Engineer: The target is a cyclophilin TM1367-like domain-containing protein from Candidatus Nitrosocosmicus sp. SS.

Target sequence: MLLSGSNSSVSRISIELVINGVDILPAQLVRHLSPLTIRKIINSMPISGILHKFGDSFIYFQTDIKMGSEKSIGQFKKGDIAFSPQSSIFCIFLRDSITAQKFNLVGHMISSNLDILSSIKMGDQMTLRKSEIF

Starting minibinder: SERVRRIREILAALDDPDLSALKSFVVGLAMQLVSGNLSPIVREVAKRQLRQNAAALEEELREAGHPEEAERLAEVVEEVLQ

Predicted structure:
Amino acid sequence: MLLSGSNSSVSRISIELVINGVDILPAQLVRHLSPLTIRKIINSMPISGILHKFGDSFIYFQTDIKMGSEKSIGQFKKGDIAFSPQSSIFCIFLRDSITAQKFNLVGHMISSNLDILSSIKMGDQMTLRKSEIF
Amino acid sequence: SERVRRIREILAALDDPDLSALKSFVVGLAMQLVSGNLSPIVREVAKRQLRQNAAALEEELREAGHPEEAERLAEVVEEVLQ
């Protein structure tokens, strides 16, 4: 059972990133990357915030989640999803990036097409929610 | 480091909580660059990130009515980027 290729119960949680209540982007949280951080994210969903850009590297929004460093890293690939323990921000990387502060890697975007995330405007909002799968 | 301390002091003029993460990240980039512990490739990435994000904070300082602080930030950042 646990060795099955269709094994969705292992460590992946399907979530949706909703931009302005309209555009829905699928993503996955991957439990073994940061199990305690992911538990707090799941327990806080739905989470909403105003999107900001960090240069051309990632977009982010502020959360109220309090969580310390958990296997934090400073190098990310396009599509990576991370949480900053120092700033309590939820981050989505638009390209391969280095960060001066280390973040807890928590998952990845499902789609390789991130064009809508690159074109966000000031004031755009994101909601992080569980996929509506019963 | 004196340059990192100056950056922190300048950025104190921005008390908008929505900028807290950006301020912290810019200070962190400056700290890493001053420390000299970065590989050449990582150092060039950090320089680009510092330049881009410090410019965003300079604009925020001007919009908040602190144009002299914006100019001082630009000067200190250039010192770090040398």

Analyst: All structures and binding effects here come from computation rather than measurement.

Engineer: In the first round, is binding gained or reduced with F25E/V45I/Q52Y in the binder?

Analyst: Reduced, by prediction. In the parent, F25 on helix 2 packs against target F54, F58, Q101 and F103. On helix 3, V45 meets target I98, and Q52 grazes target G55 and D56. The variant has no reliable pose. Glutamate probably suits that aromatic patch poorly, though any of the mutations could contribute.

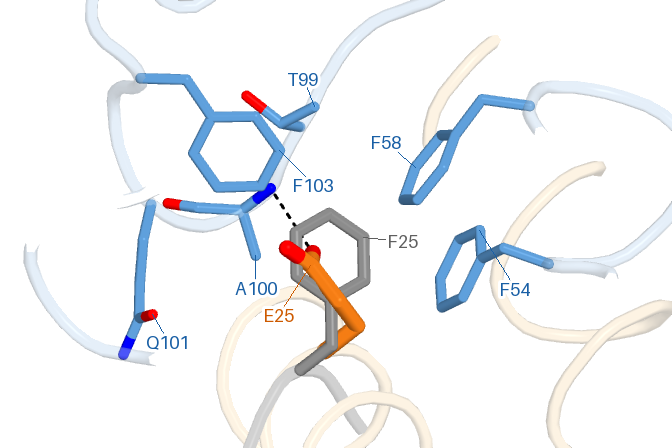
Binder F25E, with the old side chain gray and the new one orange, is shown near target F54, F58, Q101 and F103 in blue. Dashes in these pictures mark polar contacts in a single prediction; the text goes by what most predictions agree on, which may be fewer bonds.

Engineer: Tell me if G28K compromises binding.

Analyst: Yes, predicted binding is severely compromised. Binder G28, on helix 2, has no steady target contact, and the variant cannot be placed confidently. There may be too little room for a long, charged side chain, but the contacts don't establish that.

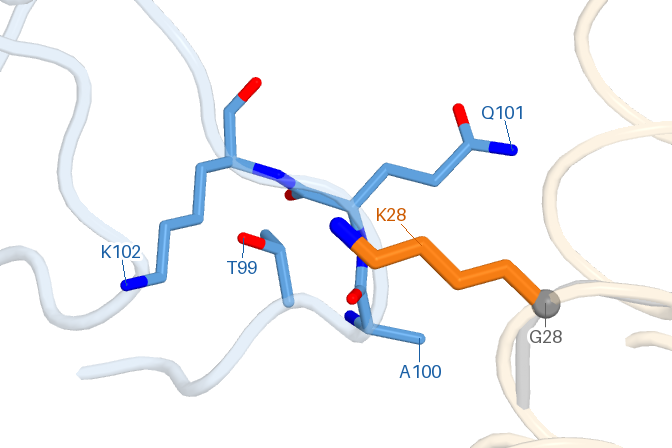
Binder G28K is laid onto the parent's pose beside target T99, A100, Q101 and K102.

Engineer: How should S24Q/Q32W/N53M rank against the parent in binding?

Analyst: Below it, as modelled. The parent's S24 brushes target S87 and Q101, its Q32 rests on target A100, and its N53 on target F54. The larger replacements might crowd the interface, but without a dependable pose none can be singled out.

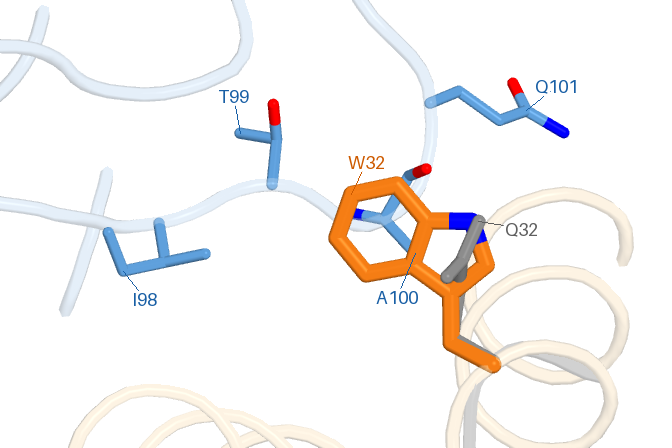
Binder Q32W is overlaid on the parent's pose near target I98, T99, A100 and Q101.

Engineer: How's binding affected by Q52R?

Analyst: Very negatively, in the prediction. Binder Q52 only skims target G55 and D56, yet this mutation alone leaves the docking uncertain. Arginine might seem a natural partner for aspartate, so the site may depend more on glutamine's size and hydrogen-bonding pattern than on charge.

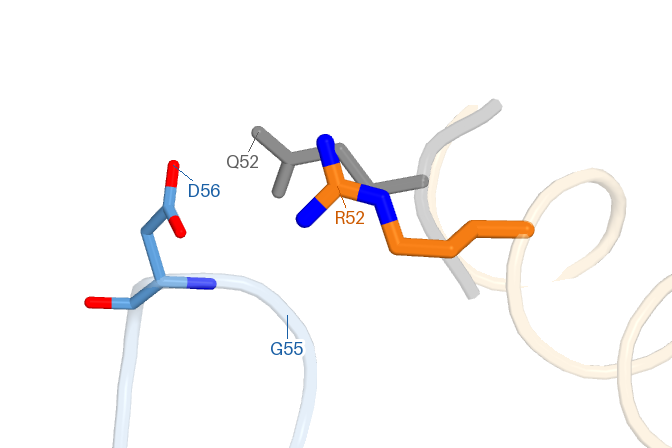
Binder Q52R is shown beside target G55 and D56.

Engineer: Is binding gained or reduced with F25E/Q52H?

Analyst: Greatly reduced, as computed, with no trustworthy pose. The binder again loses the ring that lies against target F54, F58 and F103, along with the glutamine near target D56. Burying a carboxylate is generally costly, but the two effects can't be separated.

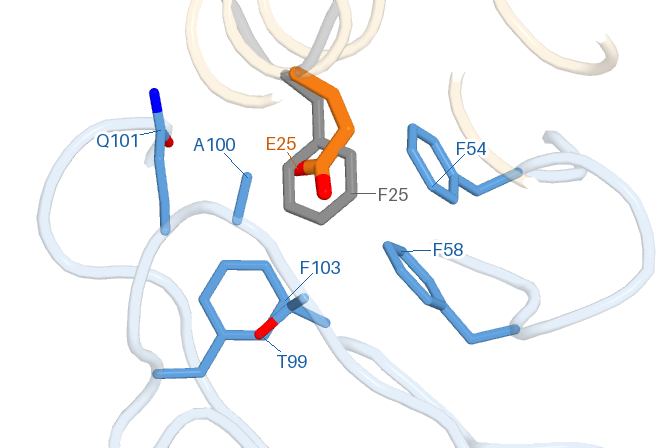
Binder F25E is laid onto the parent's pose among target F54, F58, Q101 and F103.

Engineer: Tell me if F25L/L29A compromises binding.

Analyst: Yes, it is predicted to. Binder F25 sits against the target's phenylalanines, while L29, a helical turn away, lightly touches target F54 and A100. The variant's placement is unresolved. Both replacements are nonpolar but smaller, suggesting that this face needs bulk as well as hydrophobicity.

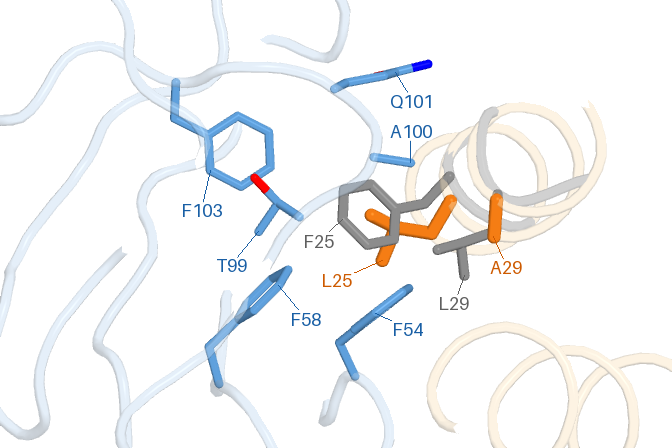
Binder F25L/L29A is overlaid on the parent's pose near target F54, F58, A100 and F103.

Engineer: Where does L29V/Q49S rank against the parent?

Analyst: Far below it in predicted binding. Binder Q49 packs against target F54 from helix 3, and binder L29 grazes the same residue from helix 2. No clear pose emerges, but shortening both plausibly leaves that ring poorly covered.

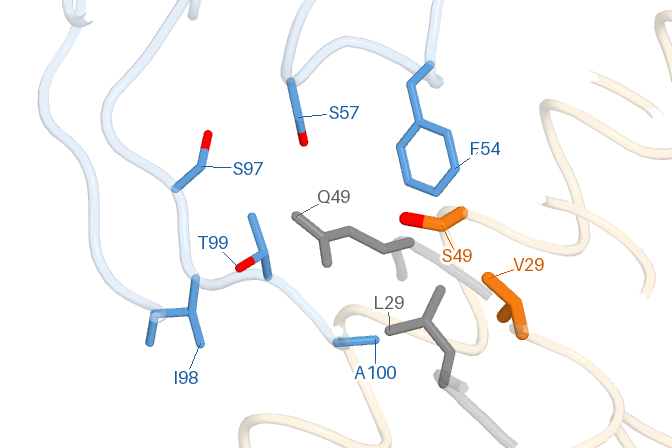
Binder L29V/Q49S is shown with target F54, S57, I98 and A100.

Engineer: How's binding affected by L22E/V42A/Q52E?

Analyst: Negatively, as modelled. These binder positions make only glancing contacts: L22 with target Y60, V42 with target I98, and Q52 with target G55 and D56. That aspartate could repel the new E52, though the variant's geometry is uncertain. The starting design remains the parent.

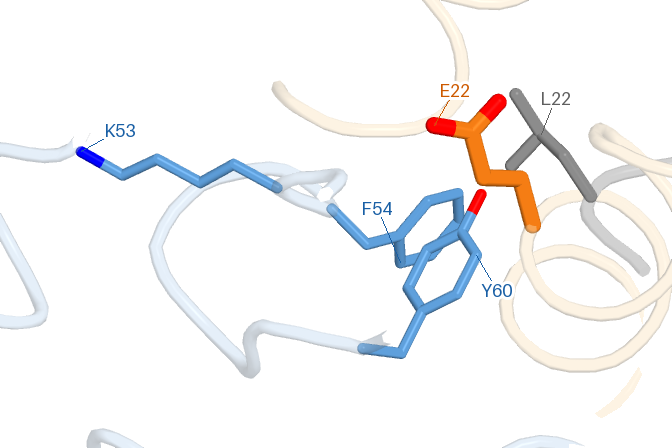
Binder L22E is shown near target K53, F54 and Y60.

Engineer: Is binding gained or reduced with A21T?

Analyst: Gained, by a large predicted margin. On helix 2, A21 scarcely reaches target Y60, Q62, S87 and I89, whereas threonine packs against Y60, perhaps filling a small gap. Binder L29 and V42 also settle against target I98, and V45 against target S97, while F25 loses target Q101. This becomes the parent.

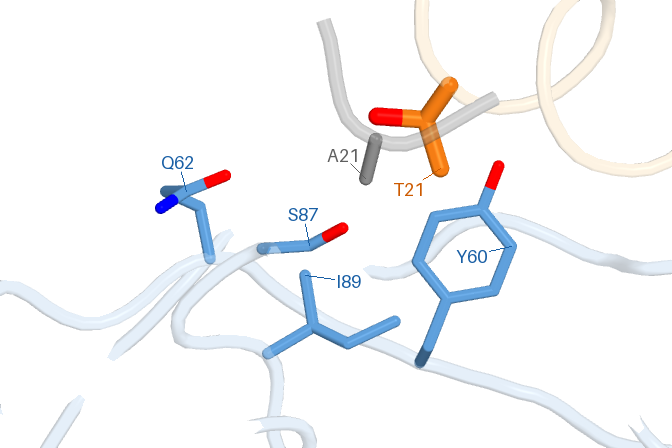
Binder A21T is shown with target Y60, Q62, S87 and I89.

Engineer: Tell me if V45E/Q52E compromises binding.

Analyst: Yes, heavily, by prediction. In this parent, V45 lies against target S97 and I98, and Q52 hydrogen-bonds to both the backbone and side chain of target D56. The variant lacks a settled pose. Likely causes are a charge against isoleucine and an acid replacing a hydrogen-bond donor beside aspartate.

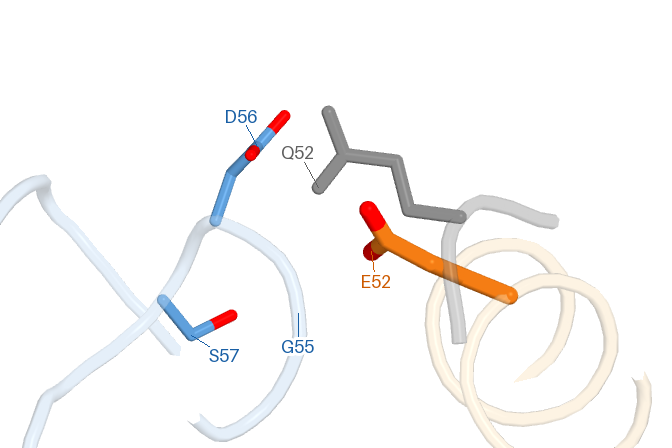
Binder Q52E is shown beside target G55, D56 and S57.

Engineer: How should T21L/L22Y/V42Y rank against the parent?

Analyst: Below it in computed binding. Binder position 21 keeps target Y60 and adds F54 and F58. Position 22 keeps target F54 and adds a hydrogen bond to the G55 backbone, and position 42 adds target Q75 to I98.

Elsewhere, binder F25 trades target I89 for T99 and A100, binder L29 leaves target F54, and binder Q32 swaps packing on target A100 for a bond to the T99 backbone. The bulkier residues may make their contacts at the expense of the central fit.

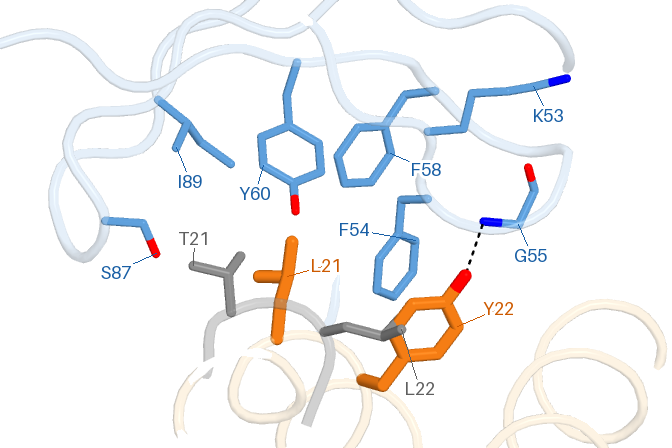
Binder T21L/L22Y is shown with target F54, G55, F58 and Y60.

Engineer: How's binding affected by N53W?

Analyst: It is predicted to fall sharply. Binder N53 rests against target F54 and hydrogen-bonds to the backbone of target G55. With tryptophan there is no convincing pose, possibly because its rings are too large for the spot the small amide occupies.

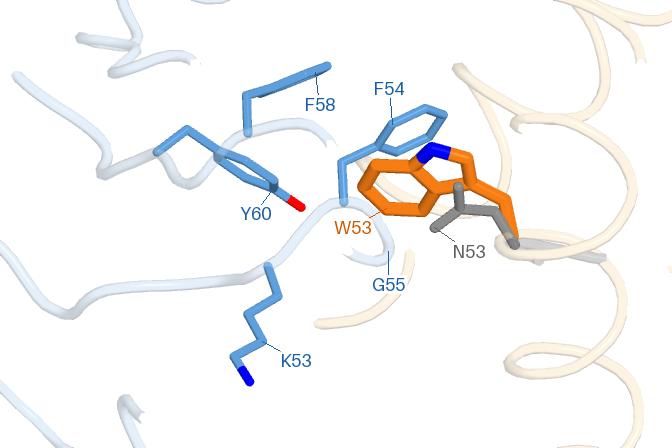
Binder N53W is laid onto the parent's pose near target K53, F54 and G55.

Engineer: Is binding gained or reduced with D18N/V45A/E60R?

Analyst: Gained substantially, in the prediction. Binder D18 and E60 have no steady contacts, but N18 brushes target I50 and H52, and R60 packs against target M122. Binder A45 keeps target I98 while giving up S97.

Hydrogen bonds appear from binder T21 to target Q62 and from binder Q32 to the target's A100 backbone, and F25 regains target Q101. Binder L22 loses its packing on target F54, as L29 and A46 do on target I98. Shedding negative charge may help, but no mutation is isolated. All three carry forward.

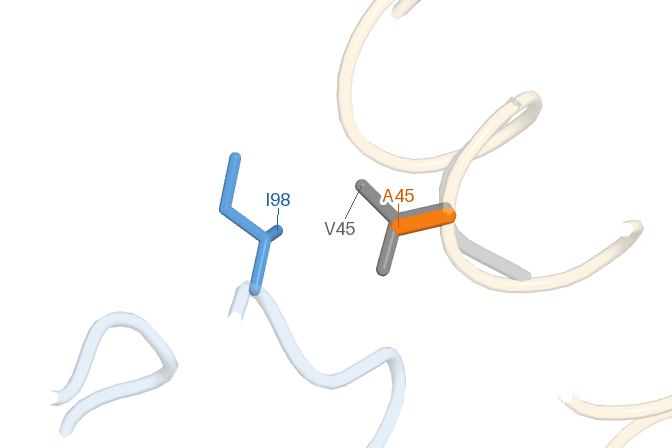
Binder V45A is shown beside target I98, with the old binder laid onto the new pose.

Engineer: Tell me if N18Y/F25W compromises binding.

Analyst: Yes, modelled binding is weaker. Binder Y18 packs against target I50 and H52, which asparagine only brushes. W25 keeps target F54, F58, I89 and F103, adds Y60, and hydrogen-bonds to Q101 instead of packing against it. Binder L22 also regains target F54. These contacts don't explain the loss.

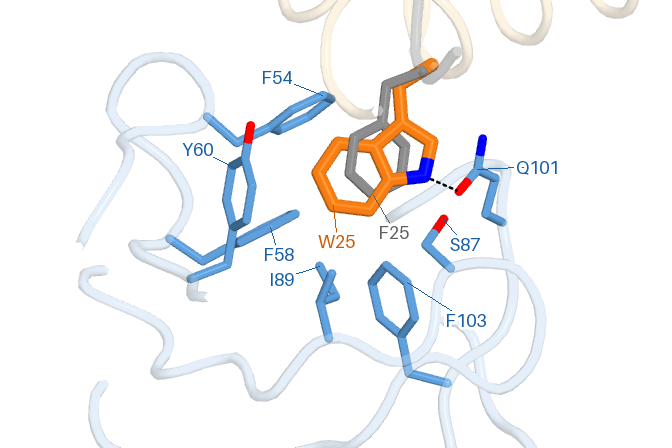
Binder F25W is shown among target F54, F58, Y60, I89, Q101 and F103.

Engineer: Where does L11V/L22P rank against the parent?

Analyst: Above it in predicted binding. Binder position 11, on helix 1, has no steady target contact either way. L22 skims target F54 and Y60, whereas P22 packs against target H52, which also gains a hydrogen bond with the binder's N18 backbone. Binder F25 picks up target Y60 and loses F58 and Q101. Proline is often tolerated near a helix's start and may adjust how helix 2 sits, though L11V could contribute. Both join the parent.

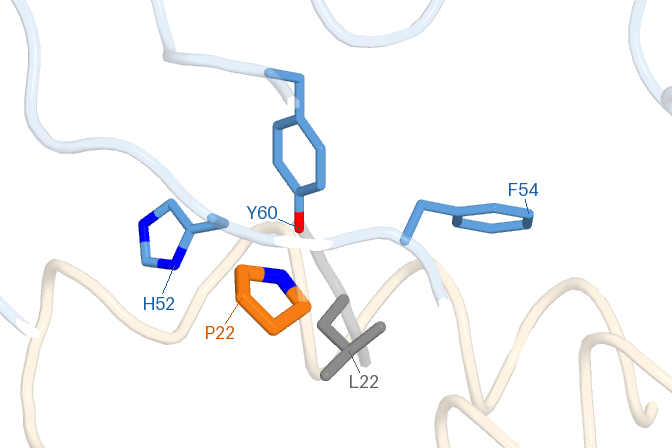
Binder L22P is shown with target H52, F54 and Y60.

Engineer: How's binding affected by T21A?

Analyst: Negatively, as computed. Binder T21 packs against target Y60 and hydrogen-bonds to target Q62, while alanine only grazes those residues and I89. This reversal supports the idea that threonine supplies both useful bulk and a well-placed hydroxyl, and T21 stays.

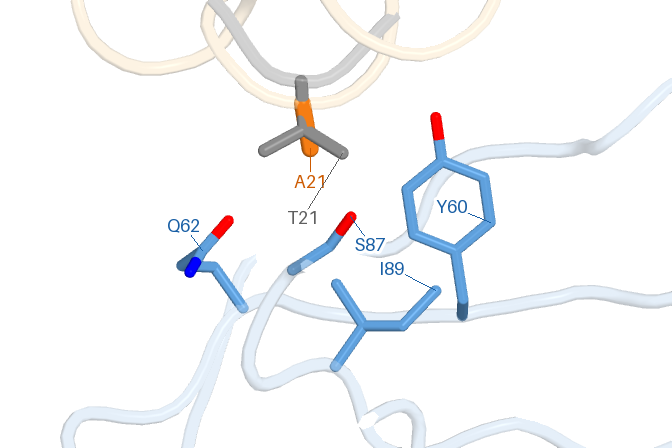
Binder T21A is shown with target Y60, Q62, S87 and I89.

Engineer: Is binding gained or reduced with E63I?

Analyst: Neither; predicted binding is about the same. Binder E63, on helix 3, hardly reaches target M122, and isoleucine makes no lasting contact. The position seems peripheral, and the parent keeps glutamate.

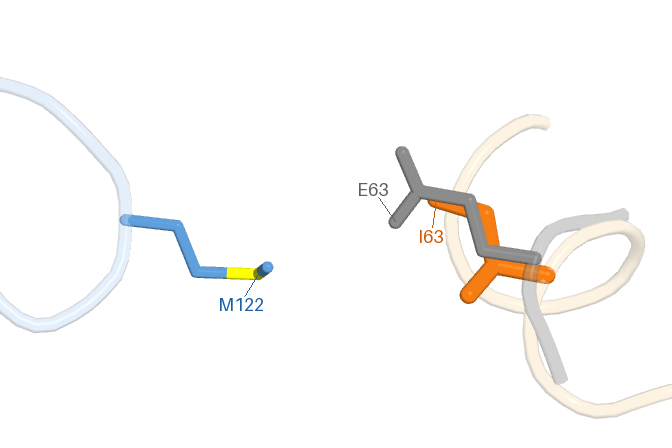
Binder E63I is shown near target M122.

Engineer: Tell me if N18L/N53L compromises binding.

Analyst: Yes, a large loss is predicted, and the pose becomes uncertain. The parent's N18 bonds through its backbone to target H52, and its N53 lies against target F54. Leucine could keep a backbone bond in principle, so altered local shape or crowding may be responsible, at either position.

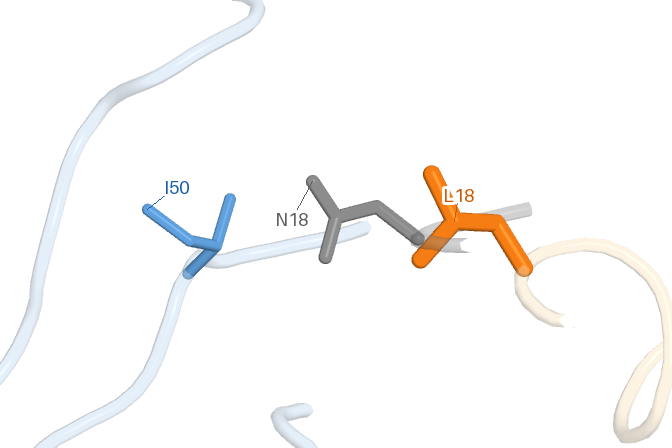
Binder N18L is shown beside target I50.

Engineer: Which design comes out best overall?

Analyst: The one carrying L11V/D18N/A21T/L22P/V45A/E60R. It is predicted to bind far better than the start, with a confidently modelled interface.

Final sequence: SERVRRIREIVAALDDPNLSTPKSFVVGLAMQLVSGNLSPIVREAAKRQLRQNAAALEERLREAGHPEEAERLAEVVEEVLQ

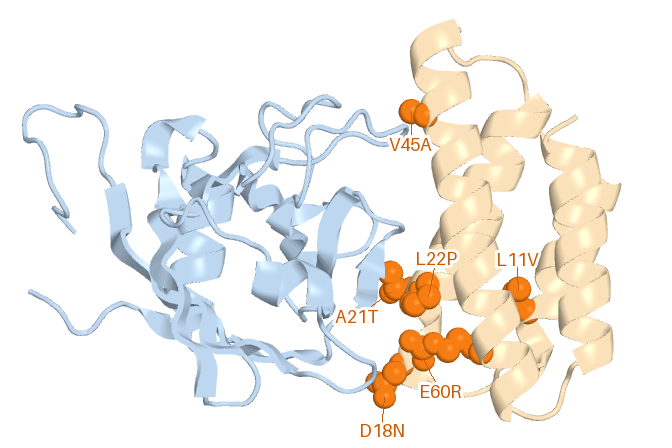
The final complex shows the target in pale blue and the binder in pale orange, with side chains that differ from the start as orange spheres.

Engineer: What does this target want from a binder?

Analyst: The predictions favor close packing around target F54 by binder F25, L29, Q49 and N53, with F25 also reaching target Y60 and I89. The clearest single gain is threonine at binder position 21, against target Y60 and Q62. Early in helix 2, P22 and the N18 backbone engage target H52.

On helix 3, they favor neutral amides: Q49 bonding to the target's I98 backbone, Q52 to target D56, and a compact N53. Small nonpolar V42 and A45 meet target A100 and I98, respectively. Binder R60 lies against target M122, and binder R48 forms a salt bridge with target D56, although it sits near the like-charged target R95. Support for N18, P22, A45 and R60 comes only from combined mutations.

The predictions argue against lysine at binder position 28, arginine at 52 and tryptophan at 53. Combined mutations also caution against acids at 25, 45 or 52, shrinking the residues around target F54, and adding bulk just to make more contacts.